Recognition of holo-[acyl-carrier-protein] synthase by an antibody Fv

The target is holo-[acyl-carrier-protein] synthase from Clostridium perfringens: MIIGIGVDIIEIERVRQAIQNNKNFLSKLFTEREIDYFISRNMNSEVIAGNFAAKEAVSKALGTGIRGFSFKDIEILRNELGKPEVILHNGANLIGNKLVENNNSLRVHLSISHNNSSAIAYSVLEGEYYGNM

The starting Fv is: VH: QVQLVQSGAEVKKPGASVKVSCKASGYTFLDYIINWMRQAPGQGLEWMGWIIPASRFTTYADKFQGRVTFTLDTSISTAYMELSRLRSDDTAVYYCARANPKTTALDYWGQGTLVTVSS VL: DVVMTQSPLSLPVTLGQPASISCRSSQSLERPGLPQKLHWYLQKPGQSPQLLIYLVSNRASGVPDRFSGSGSGTDFTLKISRVEAEDVGVYYCMQSLGLLYTFGQGTKLEIK

Backbone model:
């Protein structure tokens, strides 16, 4: 069953400027694995902006925004097919687990898109029944 | 064949600036990171920073922040390193090297450029 | 900042004998499910450095199989199974995790 939905849109240029104006922007908001992914994508501002929007979208879907955990606690990586994967850590993981009932696991769906000026992310939280485990 | 060819040796006075060039050939320049290192006489390698040509994103080692600038001319596949307010302990061989963005290993190196700073 | 510490700093070796160089990181280089960004370079006398081993254990193109790398976390090792005269030079480890890269101090390998 669907538990929450979140969407976020951000101007890519604002993210580019934040990176330029504050050398700690990346290290404060993103994990080492996310930064390694950005490097593998040539530090492309669209990719970085997409991951930023994704963290916001997931935080909105959790219903809390960024409260009780940090931006790093919502980690956005890519699988072999390039599909966004969400990993919740620490307080974000605890909040996510409280949203699902017994015998359900949390699934976080995420889609990221951009054009030349904006990145958008859309997240759906789903409780998945696992009674056959 | 991949090559990185650097500009020739330079002699500078303290307080001056130097700009070393690194011309790439044999590969797609925009696909690889350019790193800069230096090596003082008889000393080990020291990493100075890198630039990604595709996005122009730069990172500098803290020691050089405020004195070093990396630039590019993508029309001629060339990277530049400029070091300002030179002092005698900046005397070193300066290297460029490329890195694959996925591994970040430095797989091809320039021949080095000796910069001598003397009063 | 991540500090890379090599030992020994000077390594005299008899031709045909094995050699081993240690590299230790002040922080773990582990990335769960991903290769560790630890690389080895050789600088032969009068030459530019050249890549030997990347991502802990992968030999670069043209590097003989007598060179091998291993390790994890904070402890990494380069081994040469049988040292040859052409192996003389200074060996460097380098970490490239995240934004800031660091070299070890170098290990000078010499034939005694």
């Amino acid at each position: 069953m669907i538990i929450g939905i979140g969407v976020d849109i951000i101007e890519i240029e604002r993210v580019r400027q934040a990176i330029q104006n504050n050398k700690n922007f990346l290290s404060k908001l993103f994990t080492e694995r996310e930064i390694d992914y950005f490097i593998s994508r040539n530090m492309n501002s669209e990719v970085i902006a997409g991951n930023f929007a994704a963290k916001e979208a997931v935080s909105k879907a959790l219903g809390t925004g960024i409260r009780g955990f940090s931006f790093k606690d919502i980690e956005i990586l890519r699988n072999e097919l390039g599909k966004p994967e969400v990993i919740l850590h620490n307080g974000a993981n605890l909040i996510g687990n409280k949203l699902v009932e017994n015998n359900n696991s949390l699934r976080v769906h995420l889609s990221i898109s951009h054009n030349n000026s904006s990145a958008i992310a859309y997240s759906v939280l789903e409780g998945e029944y696992y009674g056959n485990m | 064949q991949v090559q990185l060819v650097q500009s020739g040796a330079e002699v500078k006075k303290p307080g001056a600036s130097v700009k070393v060039s690194c011309k790439a050939s044999g590969y797609t320049f925009l696909d690889y990171i350019i790193n800069w290192m230096r090596q003082a006489p008889g000393q080990g390698l020291e990493w100075m920073g890198w630039i990604i040509p595709a996005s122009r994103f730069t990172t500098y080692a803290d020691k050089f922040q405020g004195r070093v600038t990396f630039t590019l001319d993508t029309s001629i596949s060339t990277a530049y390193m400029e070091l300002s307010r030179l002092r005698s302990d900046d005397t070193a061989v300066y290297y460029c090297a490329r890195a694959n963005p996925k591994t970040t290993a430095l797989d091809y190196w320039g021949q080095g450029t000796l910069v001598t700073v003397s009063s | 900042d991540v500090v890379m510490t090599q030992s020994p700093l000077s390594l005299p070796v008899t031709l045909g004998q094995p050699a081993s160089i240690s590299c230790r990181s002040s922080q773990s280089l582990e990335r769960p499910g991903l290769p560790q960004k630890l690389h080895w370079y050789l600088q032969k006398p009068g030459q530019s450095p050249q890549l030997l081993i990347y991502l802990v254990s992968n030999r670069a193109s043209g590097v003989p199989d007598r060179f091998s790398g291993s390790g994890s976390g904070t402890d990494f090792t380069l081994k040469i199974s049988r040292v040859e005269a052409e192996d003389v030079g200074v060996y460097y480890c380098m970490q490239s995790l995240g934004l800031l890269y660091t070299f070890g101090q170098g290990t000078k390998l010499e034939i005694k």

Binder residues carry the prefix H: (heavy chain) or L: (light chain), and target residues have none. Numbering is sequential along each chain and follows no antibody scheme. All structures and binding outcomes are computed, and none has been checked by experiment.

The site is mostly helical. Its hydrophobic residues, Ile19, Leu26, Ile35, Ile39 and the loop residue Met43, meet H:Trp50, H:Ile52 and H:Phe57 of CDR-H2 and L:Leu99 of CDR-L3. H:Ser55 hydrogen-bonds to the loop backbone at Asn42. CDR-L1 faces a charged stretch, where L:Pro32 and L:Leu34 lie against Arg33 while L:Arg31 and L:Lys37 form salt bridges with Asp36. Each candidate is made from the current lead, initially the starting Fv, and compared with it.

1. With H:Phe57Arg in place, the target is predicted to be engaged far worse than by the current lead. The phenyl ring rests on Ile19, Leu26 and Met43, whereas the arginine variant cannot be placed reliably. A charged group probably suits this nonpolar patch poorly. The mutation is dropped.

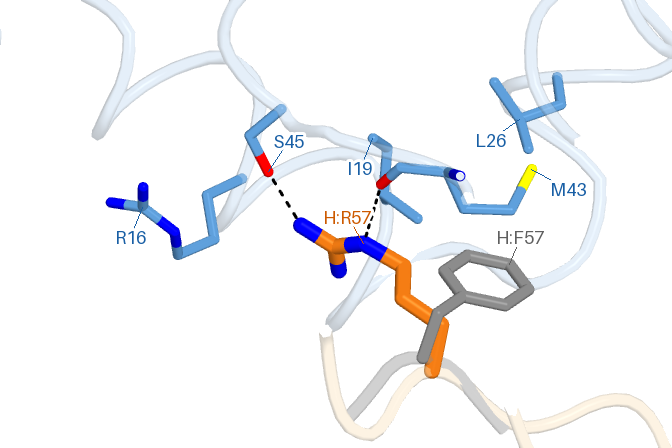
H:Phe57Arg beside Ile19, Leu26 and Met43, with the old side chain gray, the new one orange and target residues blue. The close-ups each come from a single predicted structure, whose polar contacts are dashed; the description keeps to bonds found in a majority of the models.

2. The variant with H:Phe57Ile and L:Leu99Val, built from the current lead, is predicted to be the stronger binder. H:Ile57 keeps Ile19 and Met43 and exchanges Leu26 for Gln20, while L:Val99 retains Leu26 and Ile35. Neighbouring H:Thr58 gains hydrogen bonding to Gln20, and L:Arg31 moves its salt bridge from Asp36 to Glu32. This comparison alone cannot apportion the gain. Both mutations enter the lead.

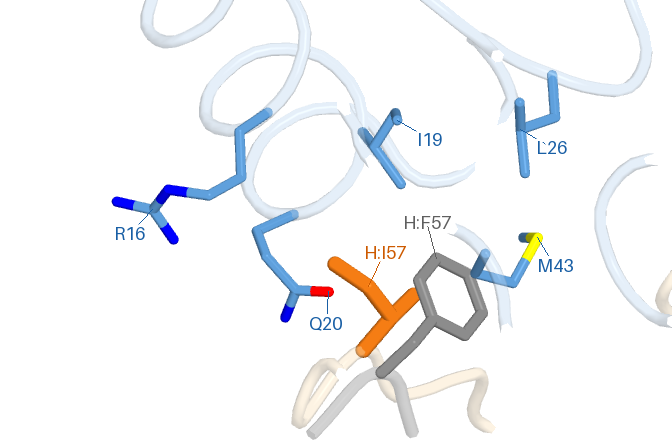
H:Phe57Ile with Ile19, Gln20, Leu26 and Met43.

3. The predicted consequence of H:Ala99Ser is essentially preserved binding. Neither side chain at this CDR-H3 position keeps contact with the target, so the added hydroxyl has no evident partner there. L:Val99 loses Ile35 at little apparent cost. The lead keeps alanine.

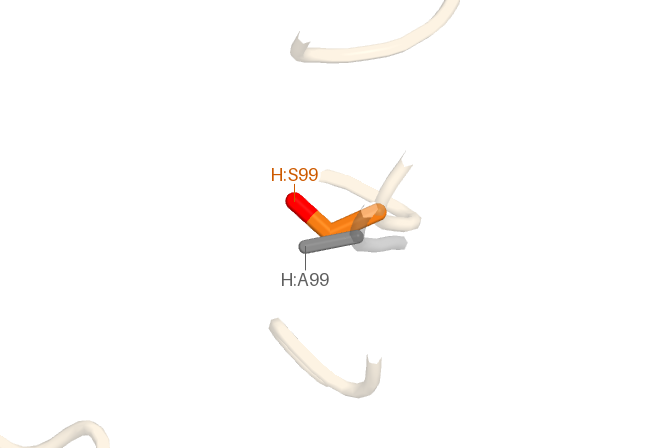
H:Ala99Ser, with no target residue near enough to draw.

4. With H:Leu30Asn and L:Leu97Tyr in place, modelled engagement is worse than for the current lead. In CDR-H1, residue H:30 only grazes Asn42 in either form. In CDR-L3, leucine lies against Glu32, but the larger tyrosine finds no lasting contact. L:Arg31 also loses Arg33, and L:Val99 loses Ile35. The ring may disturb the light-chain fit, although neither mutation is tested alone. Both are dropped.

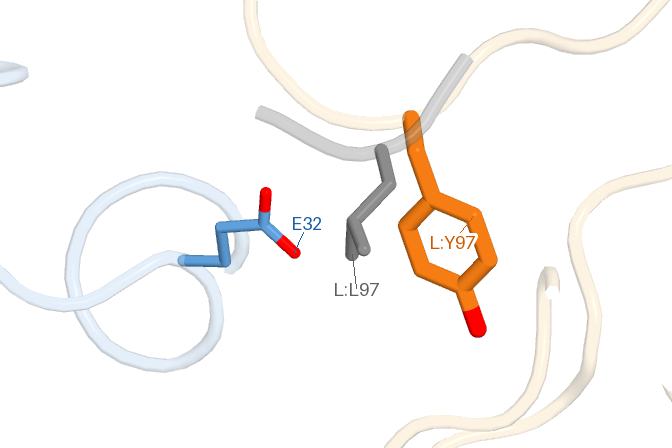
L:Leu97Tyr beside Glu32.

5. The L:Pro32Gly variant is expected to bind more weakly than the current lead. Proline's backbone hydrogen-bonds to Arg33, which glycine merely brushes. L:Arg31 leaves Glu32 and Arg33 for Asp36, and L:Leu34 loses its contact with Asp36. Glycine's unusual flexibility may let CDR-L1 settle differently. Proline stays.

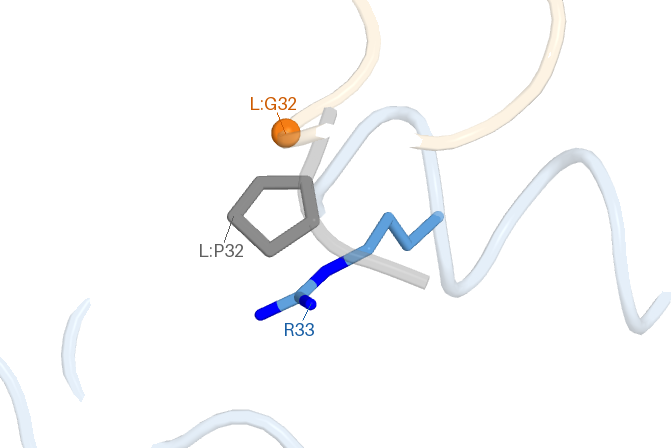
L:Pro32Gly beside Arg33.

6. The computed consequence of H:Ile57Phe is weakened binding. The restored ring contacts Ile19 and Met43 but not Gln20, and the hydrogen bonding between H:Thr58 and Gln20 disappears. This reversion isolates one mutation from candidate 2 and suggests that compact, β-branched isoleucine lets this part of CDR-H2 approach Gln20. The lead keeps isoleucine.

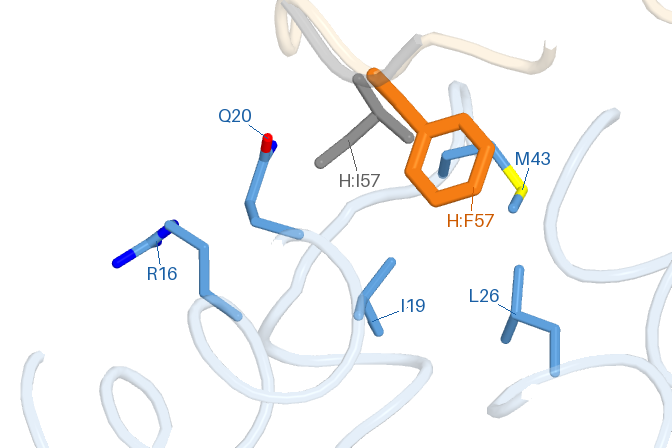
H:Ile57Phe with Ile19, Gln20, Leu26 and Met43.

7. With H:Ser55Arg in place, predicted engagement falls far below that of the current lead. Serine hydrogen-bonds to the backbone of Asn42, and no dependable arrangement emerges for the arginine variant. A position so close to the target's main chain probably lacks room for a long, charged side chain. Serine is retained.

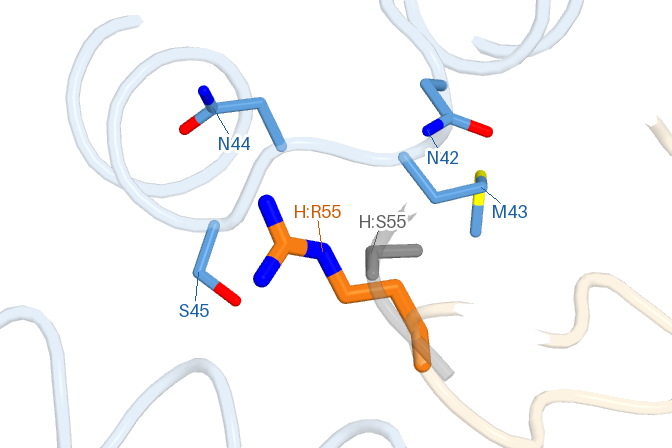
H:Ser55Arg beside Asn42, Met43, Asn44 and Ser45.

8. The variant combining H:Ile52Asn and H:Ile57Leu is predicted to be a much weaker binder than the current lead. In the lead, H:Ile52 covers Asn42 and Met43, and H:Ile57 covers Ile19, Gln20 and Met43. The candidate's placement is too uncertain to assign contacts. Added polarity beside Met43, altered branching at H:57, or both could be responsible. Neither mutation is kept.

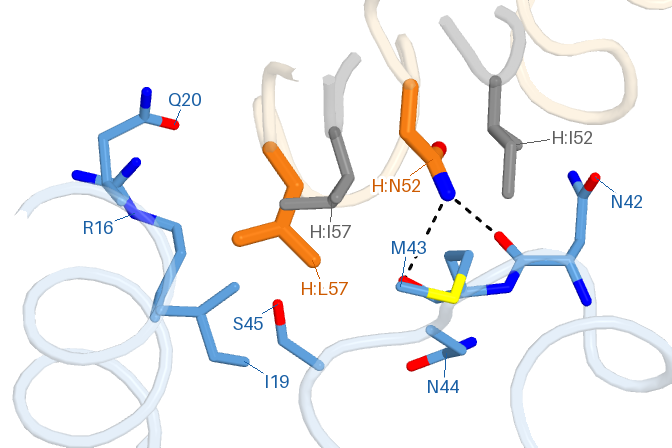
H:Ile52Asn and H:Ile57Leu with Ile19, Gln20, Asn42 and Met43.

9. The modelled consequence of H:Ile33Phe with L:Pro32Ala is weakened binding. In CDR-H1, isoleucine hardly reaches Ile39, whereas phenylalanine lies against both Ile39 and Asn42. Alanine, however, loses proline's backbone hydrogen bond to Arg33. L:Arg31 shifts its packing from Arg33 to Glu32, H:Ile57 loses Gln20, and L:Leu97 loses Glu32. The new aromatic contact apparently fails to offset these losses, which cannot be assigned to either mutation alone. The lead is unchanged.

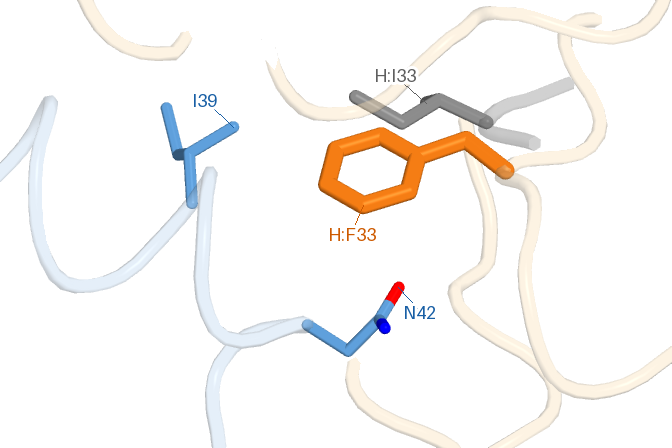
H:Ile33Phe beside Ile39 and Asn42.

10. With H:Ile52Val and L:Val99Leu in place, the target is predicted to be engaged better than by the current lead. Both positions keep their partners, Asn42 and Met43 for H:52 and Leu26 and Ile35 for L:99. H:Ser55 gains a hydrogen bond to the backbone of Met43, while L:Arg31 loses Arg33. The smaller valine may let CDR-H2 sit closer to the target loop, though the restored leucine could also contribute. Both mutations are carried forward.

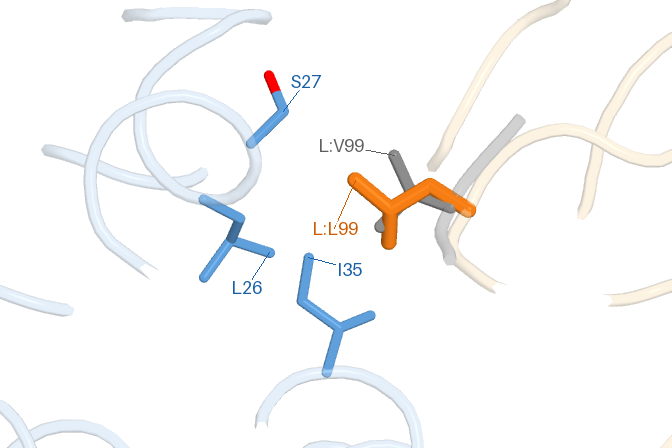
L:Val99Leu with Leu26, Ser27 and Ile35.

11. The L:Arg31Glu variant is computed to be neither clearly stronger nor weaker than the current lead. The salt bridge to Glu32 gives way to simple packing against that residue, and L:Leu97 loses its own contact with Glu32. Tolerance of a charge reversal suggests that the ion pair contributes little overall. Arginine remains in the lead.

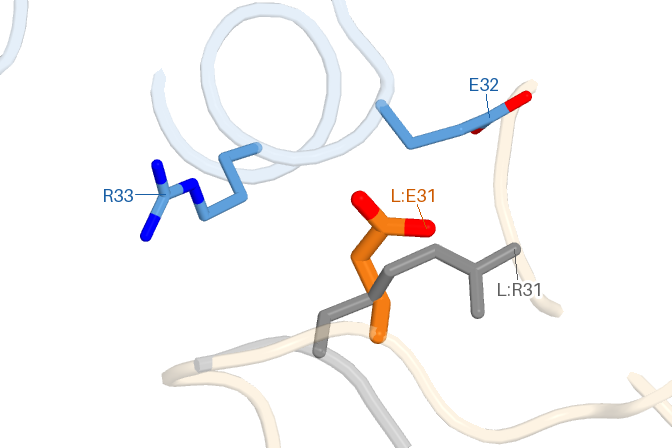
L:Arg31Glu beside Glu32 and Arg33.

12. The expected consequence of L:Leu97Ser is weakened binding. Leucine rests against Glu32, while serine only skims Glu32 and Asp36. L:Leu34 loses Asp36, although L:Arg31 gains a salt bridge to it and H:Trp50 gains contact with Ile39. Candidate 11 loses leucine's Glu32 contact without penalty, so that loss is an insufficient explanation. Leucine may instead help shape the light-chain loops, and it is retained.

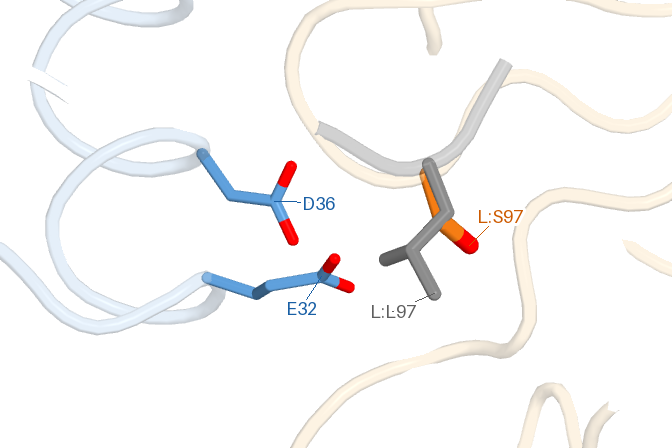
L:Leu97Ser beside Glu32 and Asp36.

13. With L:Arg31Val in place, modelled engagement is better than for the current lead. Valine gives up the salt bridge and fits against both Glu32 and Arg33, while L:Leu97 again loses Glu32. Charged residues have nonpolar methylene stems, and a short hydrophobic side chain may exploit these without the cost of desolvating and ordering an arginine. This candidate becomes the lead.

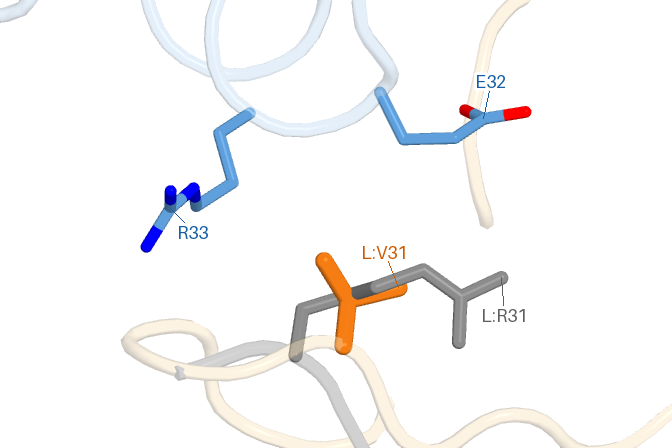
L:Arg31Val beside Glu32 and Arg33.

14. The variant carrying H:Val52Leu and H:Ile57Leu is predicted to bind far more weakly than the current lead. H:Leu52 still meets Asn42 and Met43, and H:Leu57 keeps Ile19 and Met43 but loses Gln20. The hydrogen bond from H:Ser55 to Met43 also disappears. Since both positions stay hydrophobic, size and branching are the likely causes, with each mutation's share unresolved. Both are dropped.

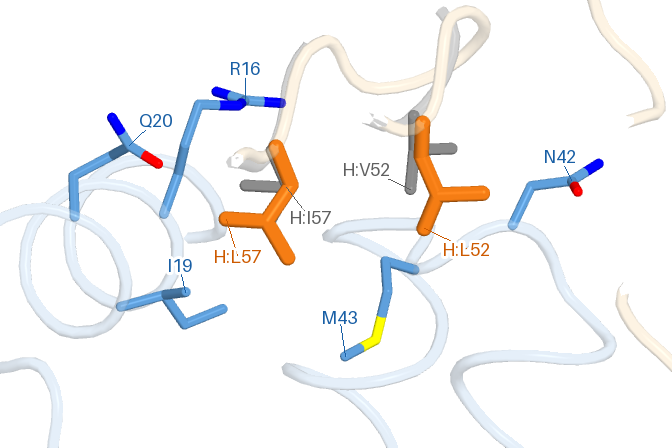
H:Val52Leu and H:Ile57Leu with Ile19, Gln20, Asn42 and Met43.

15. The predicted consequence of H:Thr58Asn with L:Pro32Ser is roughly preserved binding. In this lead H:Thr58 has only a glancing contact with Gln20, as does its replacement. Serine loses proline's backbone hydrogen bond to Arg33. The contacts do not explain why that loss is tolerated here when the glycine and alanine candidates fare worse. The lead is unchanged.

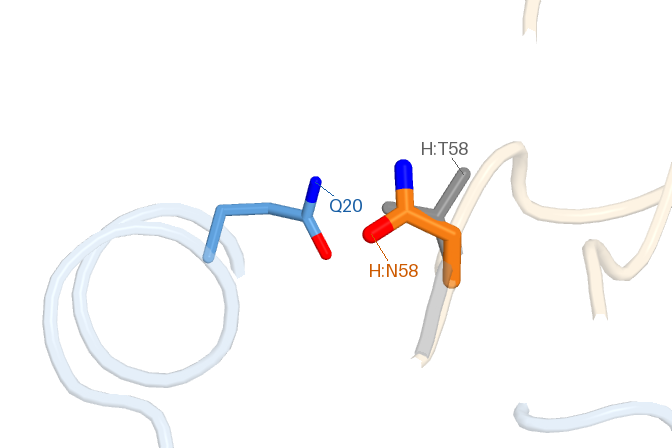
H:Thr58Asn beside Gln20.

The best design overall is candidate 13, which has a confidently modelled interface and is predicted to bind far better than the starting Fv. It differs from the start by H:Ile52Val, H:Phe57Ile and L:Arg31Val, with L:99 back at leucine.

Its sequence is: VH: QVQLVQSGAEVKKPGASVKVSCKASGYTFLDYIINWMRQAPGQGLEWMGWIVPASRITTYADKFQGRVTFTLDTSISTAYMELSRLRSDDTAVYYCARANPKTTALDYWGQGTLVTVSS VL: DVVMTQSPLSLPVTLGQPASISCRSSQSLEVPGLPQKLHWYLQKPGQSPQLLIYLVSNRASGVPDRFSGSGSGTDFTLKISRVEAEDVGVYYCMQSLGLLYTFGQGTKLEIK

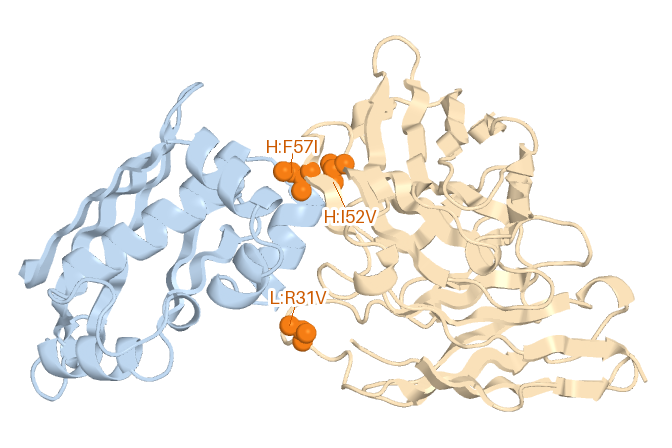
The final complex, with the target pale blue, the binder pale orange and the side chains that differ from the start as orange spheres.

For this target, the predictions favor a compact CDR-H2. Isoleucine at H:57 spans Ile19, Gln20 and Met43, valine at H:52 meets Asn42 and Met43, and serine at H:55 hydrogen-bonds to the backbone of those same loop residues. H:Trp50 and H:Ala54 complete the packing around the loop, while L:Leu99 covers Leu26 and Ile35. H:Asp62 pairs with Lys23, L:Lys37 pairs with Asp36, L:Leu34 lies across Arg33 and Asp36, and H:Pro101 meets Ser40, though no candidate varies these four binder residues.

Opposite Glu32 and Arg33, the predictions favor a small hydrophobic side chain at L:31 over either charge. They also support leucine at L:97 and proline at L:32, although serine at L:32 is tolerated in one pairing. They disfavor arginine at H:55 or H:57, phenylalanine at H:57, glycine at L:32, serine at L:97, and leucine at H:57 combined with asparagine or leucine at H:52. Around Met43, a side chain appears to need a matching shape as well as nonpolar character.